The target is the three component ABC system middle component from Enterobacter.

Target sequence: MTTAIEHLSTLYYSPIIHERGFLEFYTSLIPRKNDILLSYLVLPLYFNSTTNIFFRNAKNTSSIITFLNKRERLIGLENNLAQFKTLTNRCMQRLFDEGYISIDSSMSICVNEKSNVSNDRKFFSNLAKILSQNEVDVTYRLLGVKKI

Starting minibinder sequence: MSAIRKLFAFLQEADDPDLAMLVVETFLERSQKAEEDDDGDEEDLVEAVREAMEEYEESEDEDDD

Co-folded model of the target and the binder:
């Protein structure tokens, strides 16, 4: 008998399940230099219920500054970045290997094929729109991330 | 291992955002230059990234306060 914990563990570590979310994120992102590095923020913010709710419910006026208005949203973020780093690298590497994304001469991710619709499209789209408001280095500084 | 897989191996080792940015920038600049020269060598690309990472880490160790 498979428990809910075992089922969630299988989904959690499967890069195929998460690839759709990364594709939706980069489809909605305004391209910028080094935006491959924004991939590391996607899963930690998705799997934390507090931050997931913020991005799902984000408005056009929402920003990183709006996100930072509640400091509890930063709790555990750096540790979660480290926790998800290997899975994120695997997902992104698969997207490159399958030809769904590429990097152009402007050091920006290009989405070549939109093959799937994510169940949580609003989260990924809103996260991308908010992260599009700053350069990658500014985003990491605003979030206070020193380790990834 | 393909070039992009090498990039992700370096990114796995880069444990702060500034180092990760240096890795991406060095990798892509050298990859673009190799395409322009039409005789690019993947080992030269990998060595350039490794040297950039080593120089970054050495400057971090030399900063004293």
């Amino acid at each position: 008998m498979t428990t809910a914990i075992e089922h969630l563990s299988t989904l959690y570590y499967s890069p195929i399940i998460h690839e759709r979310g990364f594709l939706e994120f980069y489809t909605s992102l305004i391209p910028r230099k080094n935006d491959i590095l924004l991939s590391y923020l996607v899963l930690p913010l998705y799997f934390n219920s507090t931050t997931n709710i913020f991005f799902r419910n984000a408005k056009n006026t929402s920003s990183i500054i709006t996100f930072l208005n509640k400091r509890e949203r930063l709790i555990g973020l750096e540790n979660n970045l480290a926790q998800f780093k290997t899975l994120t690298n695997r997902c992104m590497q698969r997207l490159f290997d399958e030809g769904y994304i590429s990097i152009d001469s402007s050091m920006s991710i290009c989405v070549n094929e939109k093959s799937n619709v994510s169940n949580d499209r609003k989260f990924f789209s809103n996260l991308a729109k908010i992260l599009s408001q700053n350069e990658v280095d500014v985003t990491y500084r605003l979030l206070g991330v020193k380790k990834i | 291992m393909s070039a992009i897989r090498k990039l992700f191996a370096f990114l796995q080792e880069a444990d702060d955002p500034d180092l990760a940015m240096l890795v991406v920038e060095t990798f892509l600049e050298r990859s673009q230059k190799a395409e322009e020269d039409d005789d690019g060598d993947e080992e030269d690309l990998v060595e350039a990234v490794r040297e950039a990472m080593e120089e970054y880490e050495e400057s971090e160790d030399e900063d004293d306060d």

All structures and substitution effects described here come from computational prediction, not measurement.

The substitution R5E is predicted to be severely damaging. Arg5, in the binder's first helix, rests against target Gln93 and forms a salt bridge with target Asp97. Glutamate reverses the charge, probably replacing attraction with repulsion, although the variant cannot be placed reliably on the target. The starting design remains the incumbent, the best design so far.

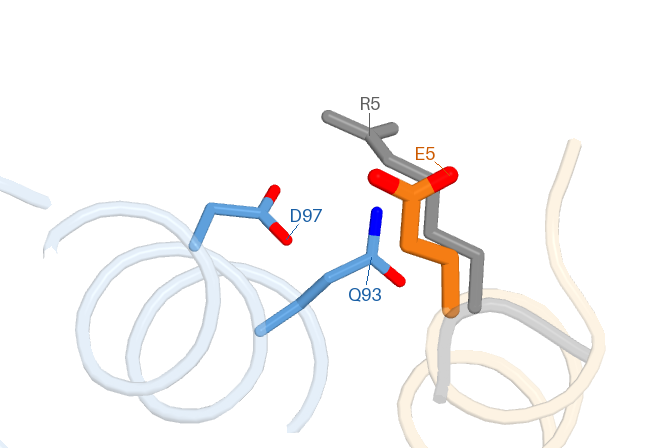
R5E is overlaid on the earlier pose beside target Gln93 and Asp97, with the old side chain gray, the new one orange and target residues blue. In every panel, a dashed line is a polar contact in that particular model; the description keeps to bonds found in a majority of the models.

With L7V+D16N+E25R+L28I, predicted affinity is much lower, and the variant is discarded. In the binder's second helix, Glu25 pairs with target Lys33 and hydrogen-bonds to target Asn34, whereas Arg25 finds no lasting partner. Binder Ile28 keeps target Met107 but exchanges Ile103 for Ser105, while binder positions 7 and 16 have little contact to lose. Placing a positive charge near a lysine is a plausible cause, but its effect is not isolated.

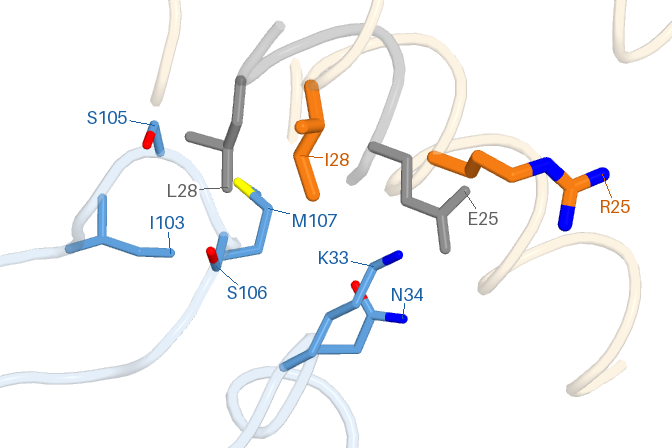
L28I and E25R are shown with target Lys33, Asn34, Ile103, Ser105 and Met107.

M1S is predicted to be advantageous and is carried forward. At the binder's amino terminus, methionine has no persistent contact and serine only grazes target Asp97. So small a difference does not explain the gain.

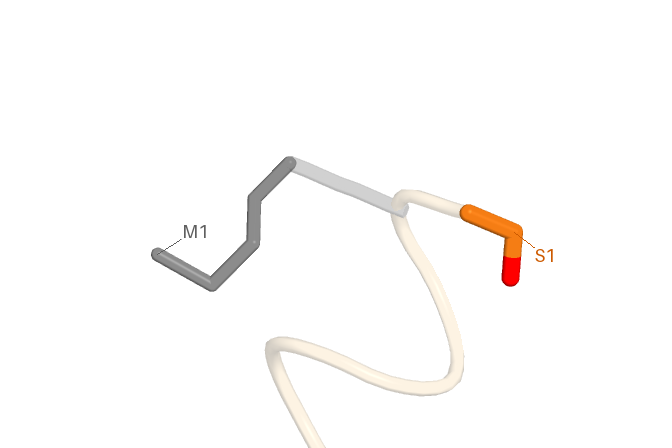
M1S is shown with the old binder overlaid on the new pose and no target residue close enough to draw.

F8H+Q12R+D18Q+V24T is predicted to destabilize the complex greatly, so the incumbent stays. Phe8, in the binder's first helix, lies against target Ile36, Asn89, Met92, Gln93 and Phe96. Histidine hydrogen-bonds to that glutamine but loses the isoleucine. Binder Arg12 gives up hydrogen bonds to target Thr86 and Asn89, and binder Gln18 loses a marginal contact. Binder Thr24 bonds to target Asn34 but also leaves Ile36. The new polar contacts may be poor compensation for lost hydrophobic packing.

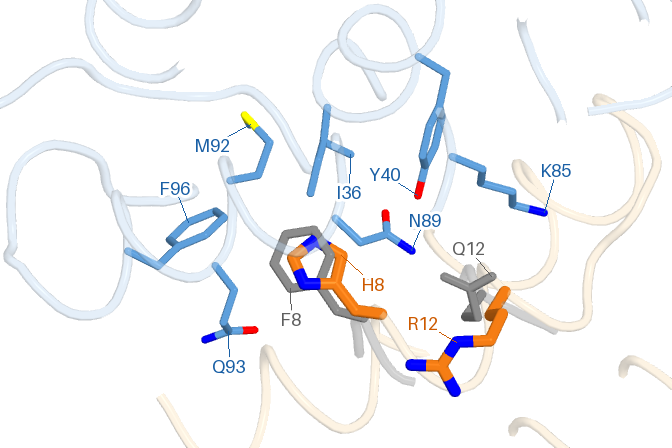
F8H and Q12R are shown among target Ile36, Lys85, Asn89, Met92, Gln93 and Phe96.

Predicted affinity is far lower for R5N+A14E+V24I+E25I, which is set aside. No dependable pose emerges, so only the old contacts offer clues. Neutral residues at binder positions 5 and 25 cannot maintain the salt bridges to target Asp97 and Lys33, which may contribute.

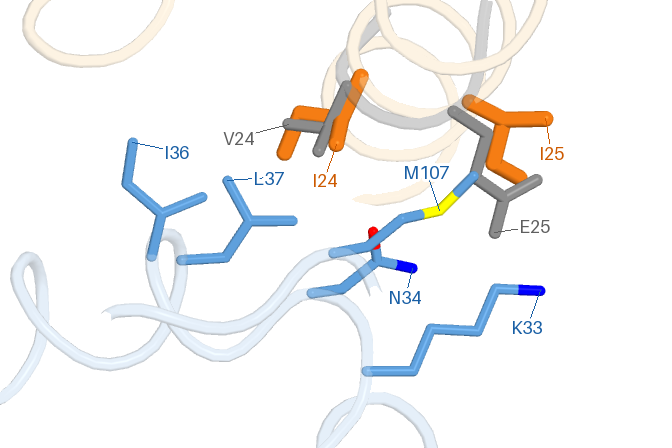
E25I and V24I are overlaid on the earlier pose near target Lys33, Asn34, Ile36, Leu37 and Met107.

A9Q+P17I+M21F+L28G is predicted to stabilize the complex, and these substitutions join M1S in the incumbent. In the binder's second helix, Phe21 retains methionine's contacts with target Leu37, Val136 and Asp137, and also reaches Asn34 and Tyr140. Binder Ile17 loses target Val145 but gains a main-chain hydrogen bond to target Lys146; unlike proline, isoleucine has an amide hydrogen to donate. Binder Gln9 makes no stable contact, Gly28 surrenders most of leucine's packing, and Glu25 loses its salt bridge. The broad aromatic ring and new backbone bond may outweigh these losses, though no single substitution can be credited.

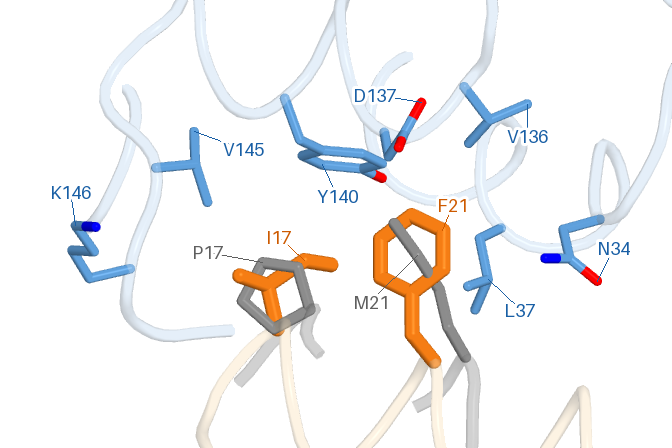
P17I and M21F are shown with target Asn34, Leu37, Val136, Asp137, Tyr140 and Lys146.

S1R+L7Y+F8V+E25R is predicted to be highly damaging and is not retained. Binder Val8 keeps only target Asn89 from phenylalanine's partners, and binder Arg25 loses the hydrogen bond to target Asn34. Binder Tyr7 adds a contact with target Ile36, while binder Arg1 remains unengaged. Valine is probably too short to cover target Met92 and Phe96.

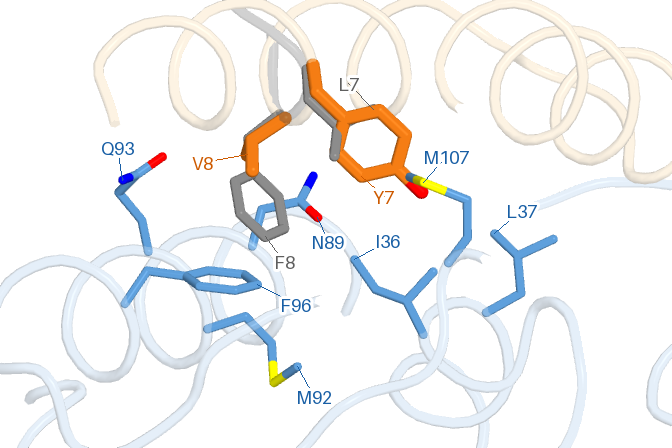
F8V and L7Y are shown against target Ile36, Asn89, Met92, Phe96 and Met107.

For L11Y+A14E+D16M+F21Y, predicted affinity falls sharply, leaving the incumbent in place. Binder Leu11 and Ala14 normally present their backbones to target Lys85, and binder Phe21 adjoins target Leu37 and Val136. Extra bulk at position 11 or a buried hydroxyl at position 21 could disturb this arrangement, but without a trustworthy pose both ideas are conjecture.

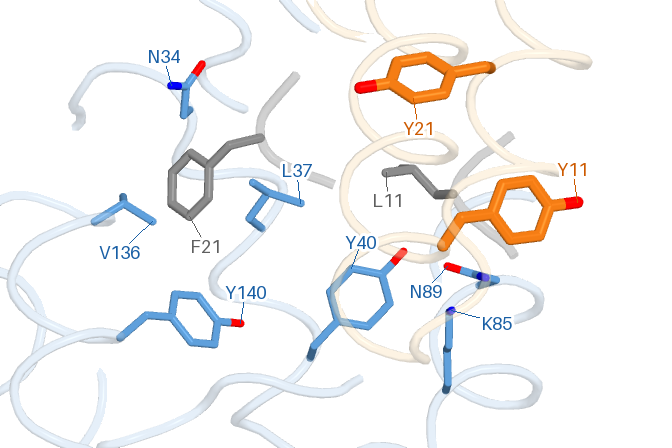
F21Y and L11Y are overlaid on the earlier pose near target Leu37, Tyr40, Lys85, Val136 and Tyr140.

D15E is predicted to be tolerated, with no clear gain, so the binder keeps Asp15. Either loop residue makes a backbone hydrogen bond with target Ile148, which presumably depends little on side-chain length.

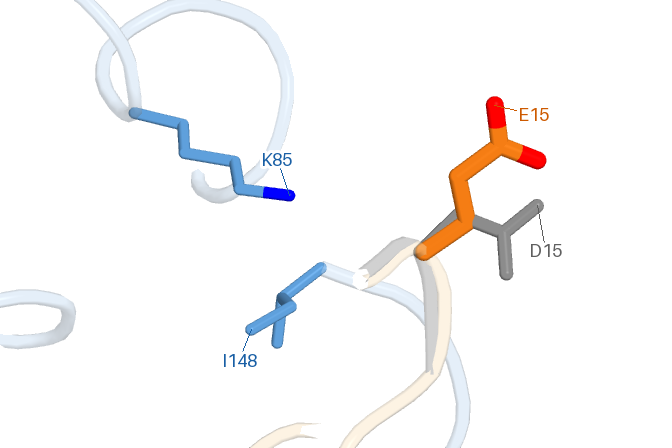
D15E is shown beside target Lys85 and Ile148.

F8L+L11M+Q12E+E25S leaves predicted affinity about the same and is not adopted. Binder Leu8 holds only target Met92 and Gln93, and binder Ser25 loses the bond to target Asn34. However, binder Met11 adds packing against target Tyr40, and binder Glu12 preserves glutamine's hydrogen bonds. Gains may offset losses here, and in this combination position 8 need not be aromatic.

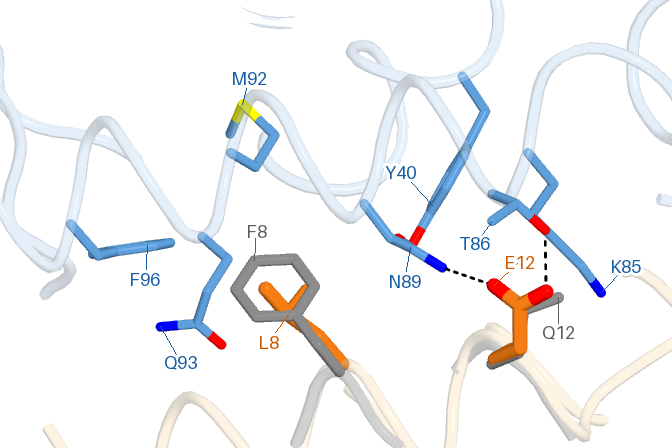
F8L and Q12E are shown with target Lys85, Thr86, Asn89, Met92, Gln93 and Phe96.

F27N is predicted to be damaging, and Phe27 stays in the binder's second helix. Both side chains touch target Met107, but a small polar amide is probably a poorer partner for methionine than an aromatic ring. Elsewhere, binder Arg5 loses its salt bridge and binder Gln32 leaves target Ser105.

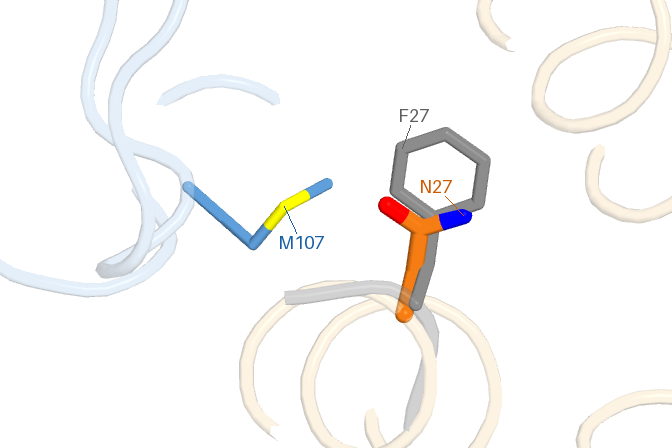
F27N is shown next to target Met107.

R5I+A14H+V24I+F27Y has lower predicted affinity and does not displace the incumbent. Binder positions 14, 24 and 27 keep their partners, but Ile5 cannot pair with target Asp97 and only brushes target Gln93. The missing salt bridge is the likeliest explanation, consistent with R5E.

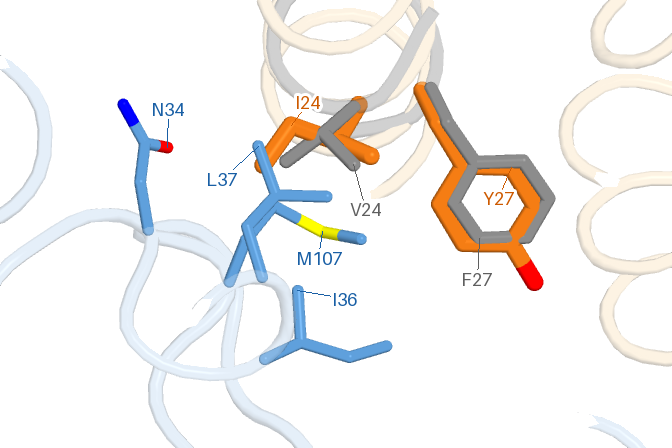
V24I and F27Y are shown with target Asn34, Ile36, Leu37 and Met107.

Q12D is predicted to be roughly neutral, so the binder retains Gln12. The shorter aspartate still bonds to target Lys85 and Asn89, but exchanges target Thr86 for a salt bridge with Arg90. Binder Leu11 also loses its backbone bond to target Lys85. These changes appear to balance.

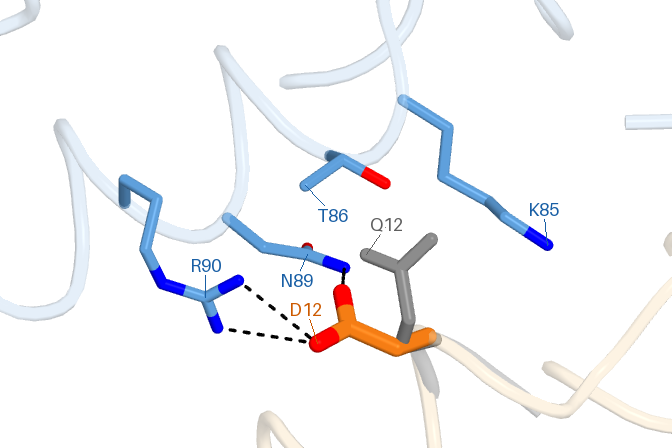
Q12D is shown among target Lys85, Thr86, Asn89 and Arg90.

With S31R, predicted affinity is essentially unchanged, and the incumbent stands. Ser31, in the binder's second helix, has no regular partner, whereas arginine reaches the backbone of target Ile103. The new hydrogen bond may only repay the cost of ordering a flexible side chain.

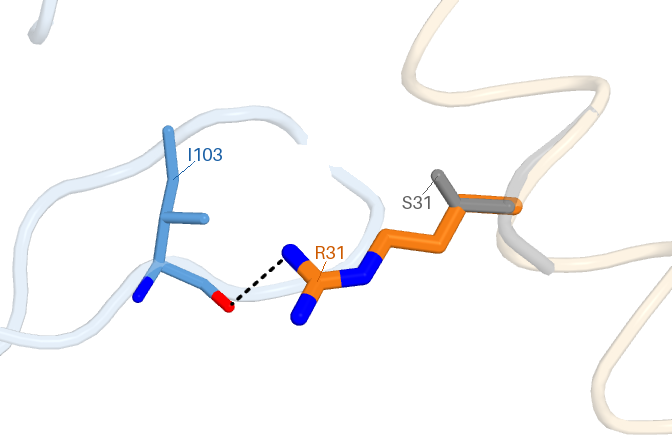
S31R is shown beside target Ile103.

E51R is predicted to be tolerated without benefit and is left out. Neither residue engages the target from the binder's third helix, which probably explains why this charge reversal matters so little.

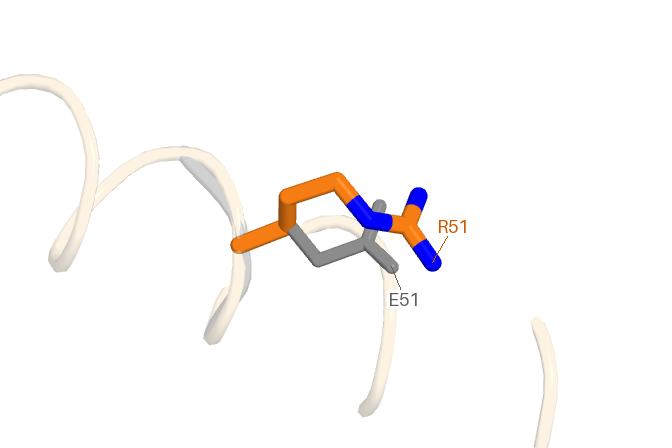
E51R is shown with no target residue near enough to draw.

F8S+A14E+A20I+F21V is predicted to be strongly destabilizing and is rejected. Binder Ser8 and Val21 merely skim the surfaces that the phenylalanines cover. Binder Glu14 keeps the backbone bond to target Lys85, and binder Ile20 packs more closely against target Leu37 and Ile148, but this apparently cannot replace both rings.

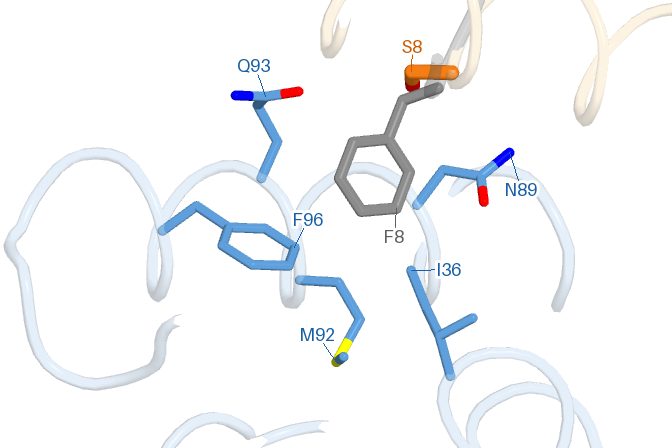
F8S is shown with target Ile36, Asn89, Met92, Gln93 and Phe96.

The best design overall carries M1S+A9Q+P17I+M21F+L28G, with a confidently modelled interface and higher predicted affinity than the starting design.

Final sequence: SSAIRKLFQFLQEADDIDLAFLVVETFGERSQKAEEDDDGDEEDLVEAVREAMEEYEESEDEDDD

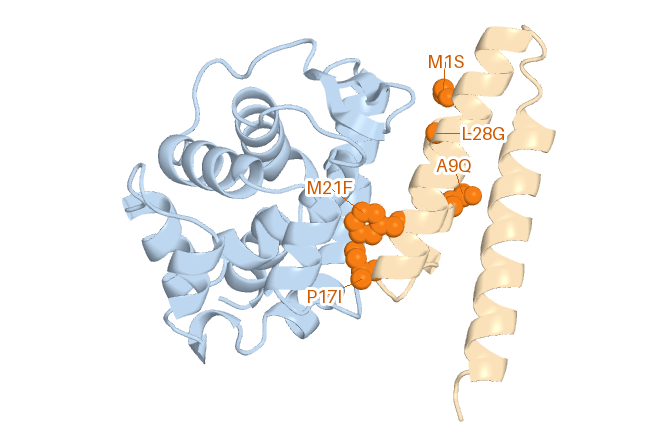
The final complex shows the target in pale blue and the binder in pale orange, with side chains that differ from the start as orange spheres.

For this target, the predictions favor substantial hydrophobic side chains on the binder's first two helices: Phe8 against target Ile36, Met92 and Phe96, Phe21 against target Leu37, Val136 and Tyr140, and Phe27 against target Met107. Binder Val24 adds nonpolar packing on target Ile36 and Leu37. Around these, the favored binder has Arg5 opposite target Asp97, a hydrogen-bond acceptor at position 12 near target Asn89, and backbone bonds from positions 11 to 17 toward target Lys85, Lys146 and Ile148. Binder Ile17 and Phe21 are supported as part of a group, while Ser1 is favored for unclear reasons.

The predictions argue most directly against an acid at binder position 5 and asparagine at position 27. Combined substitutions also cast doubt on small or polar residues at position 8, valine or tyrosine at 21, arginine at 25 and glutamate at 14. Binder positions 15, 31 and 51 appear more permissive, and an extra polar contact does not by itself ensure higher predicted affinity.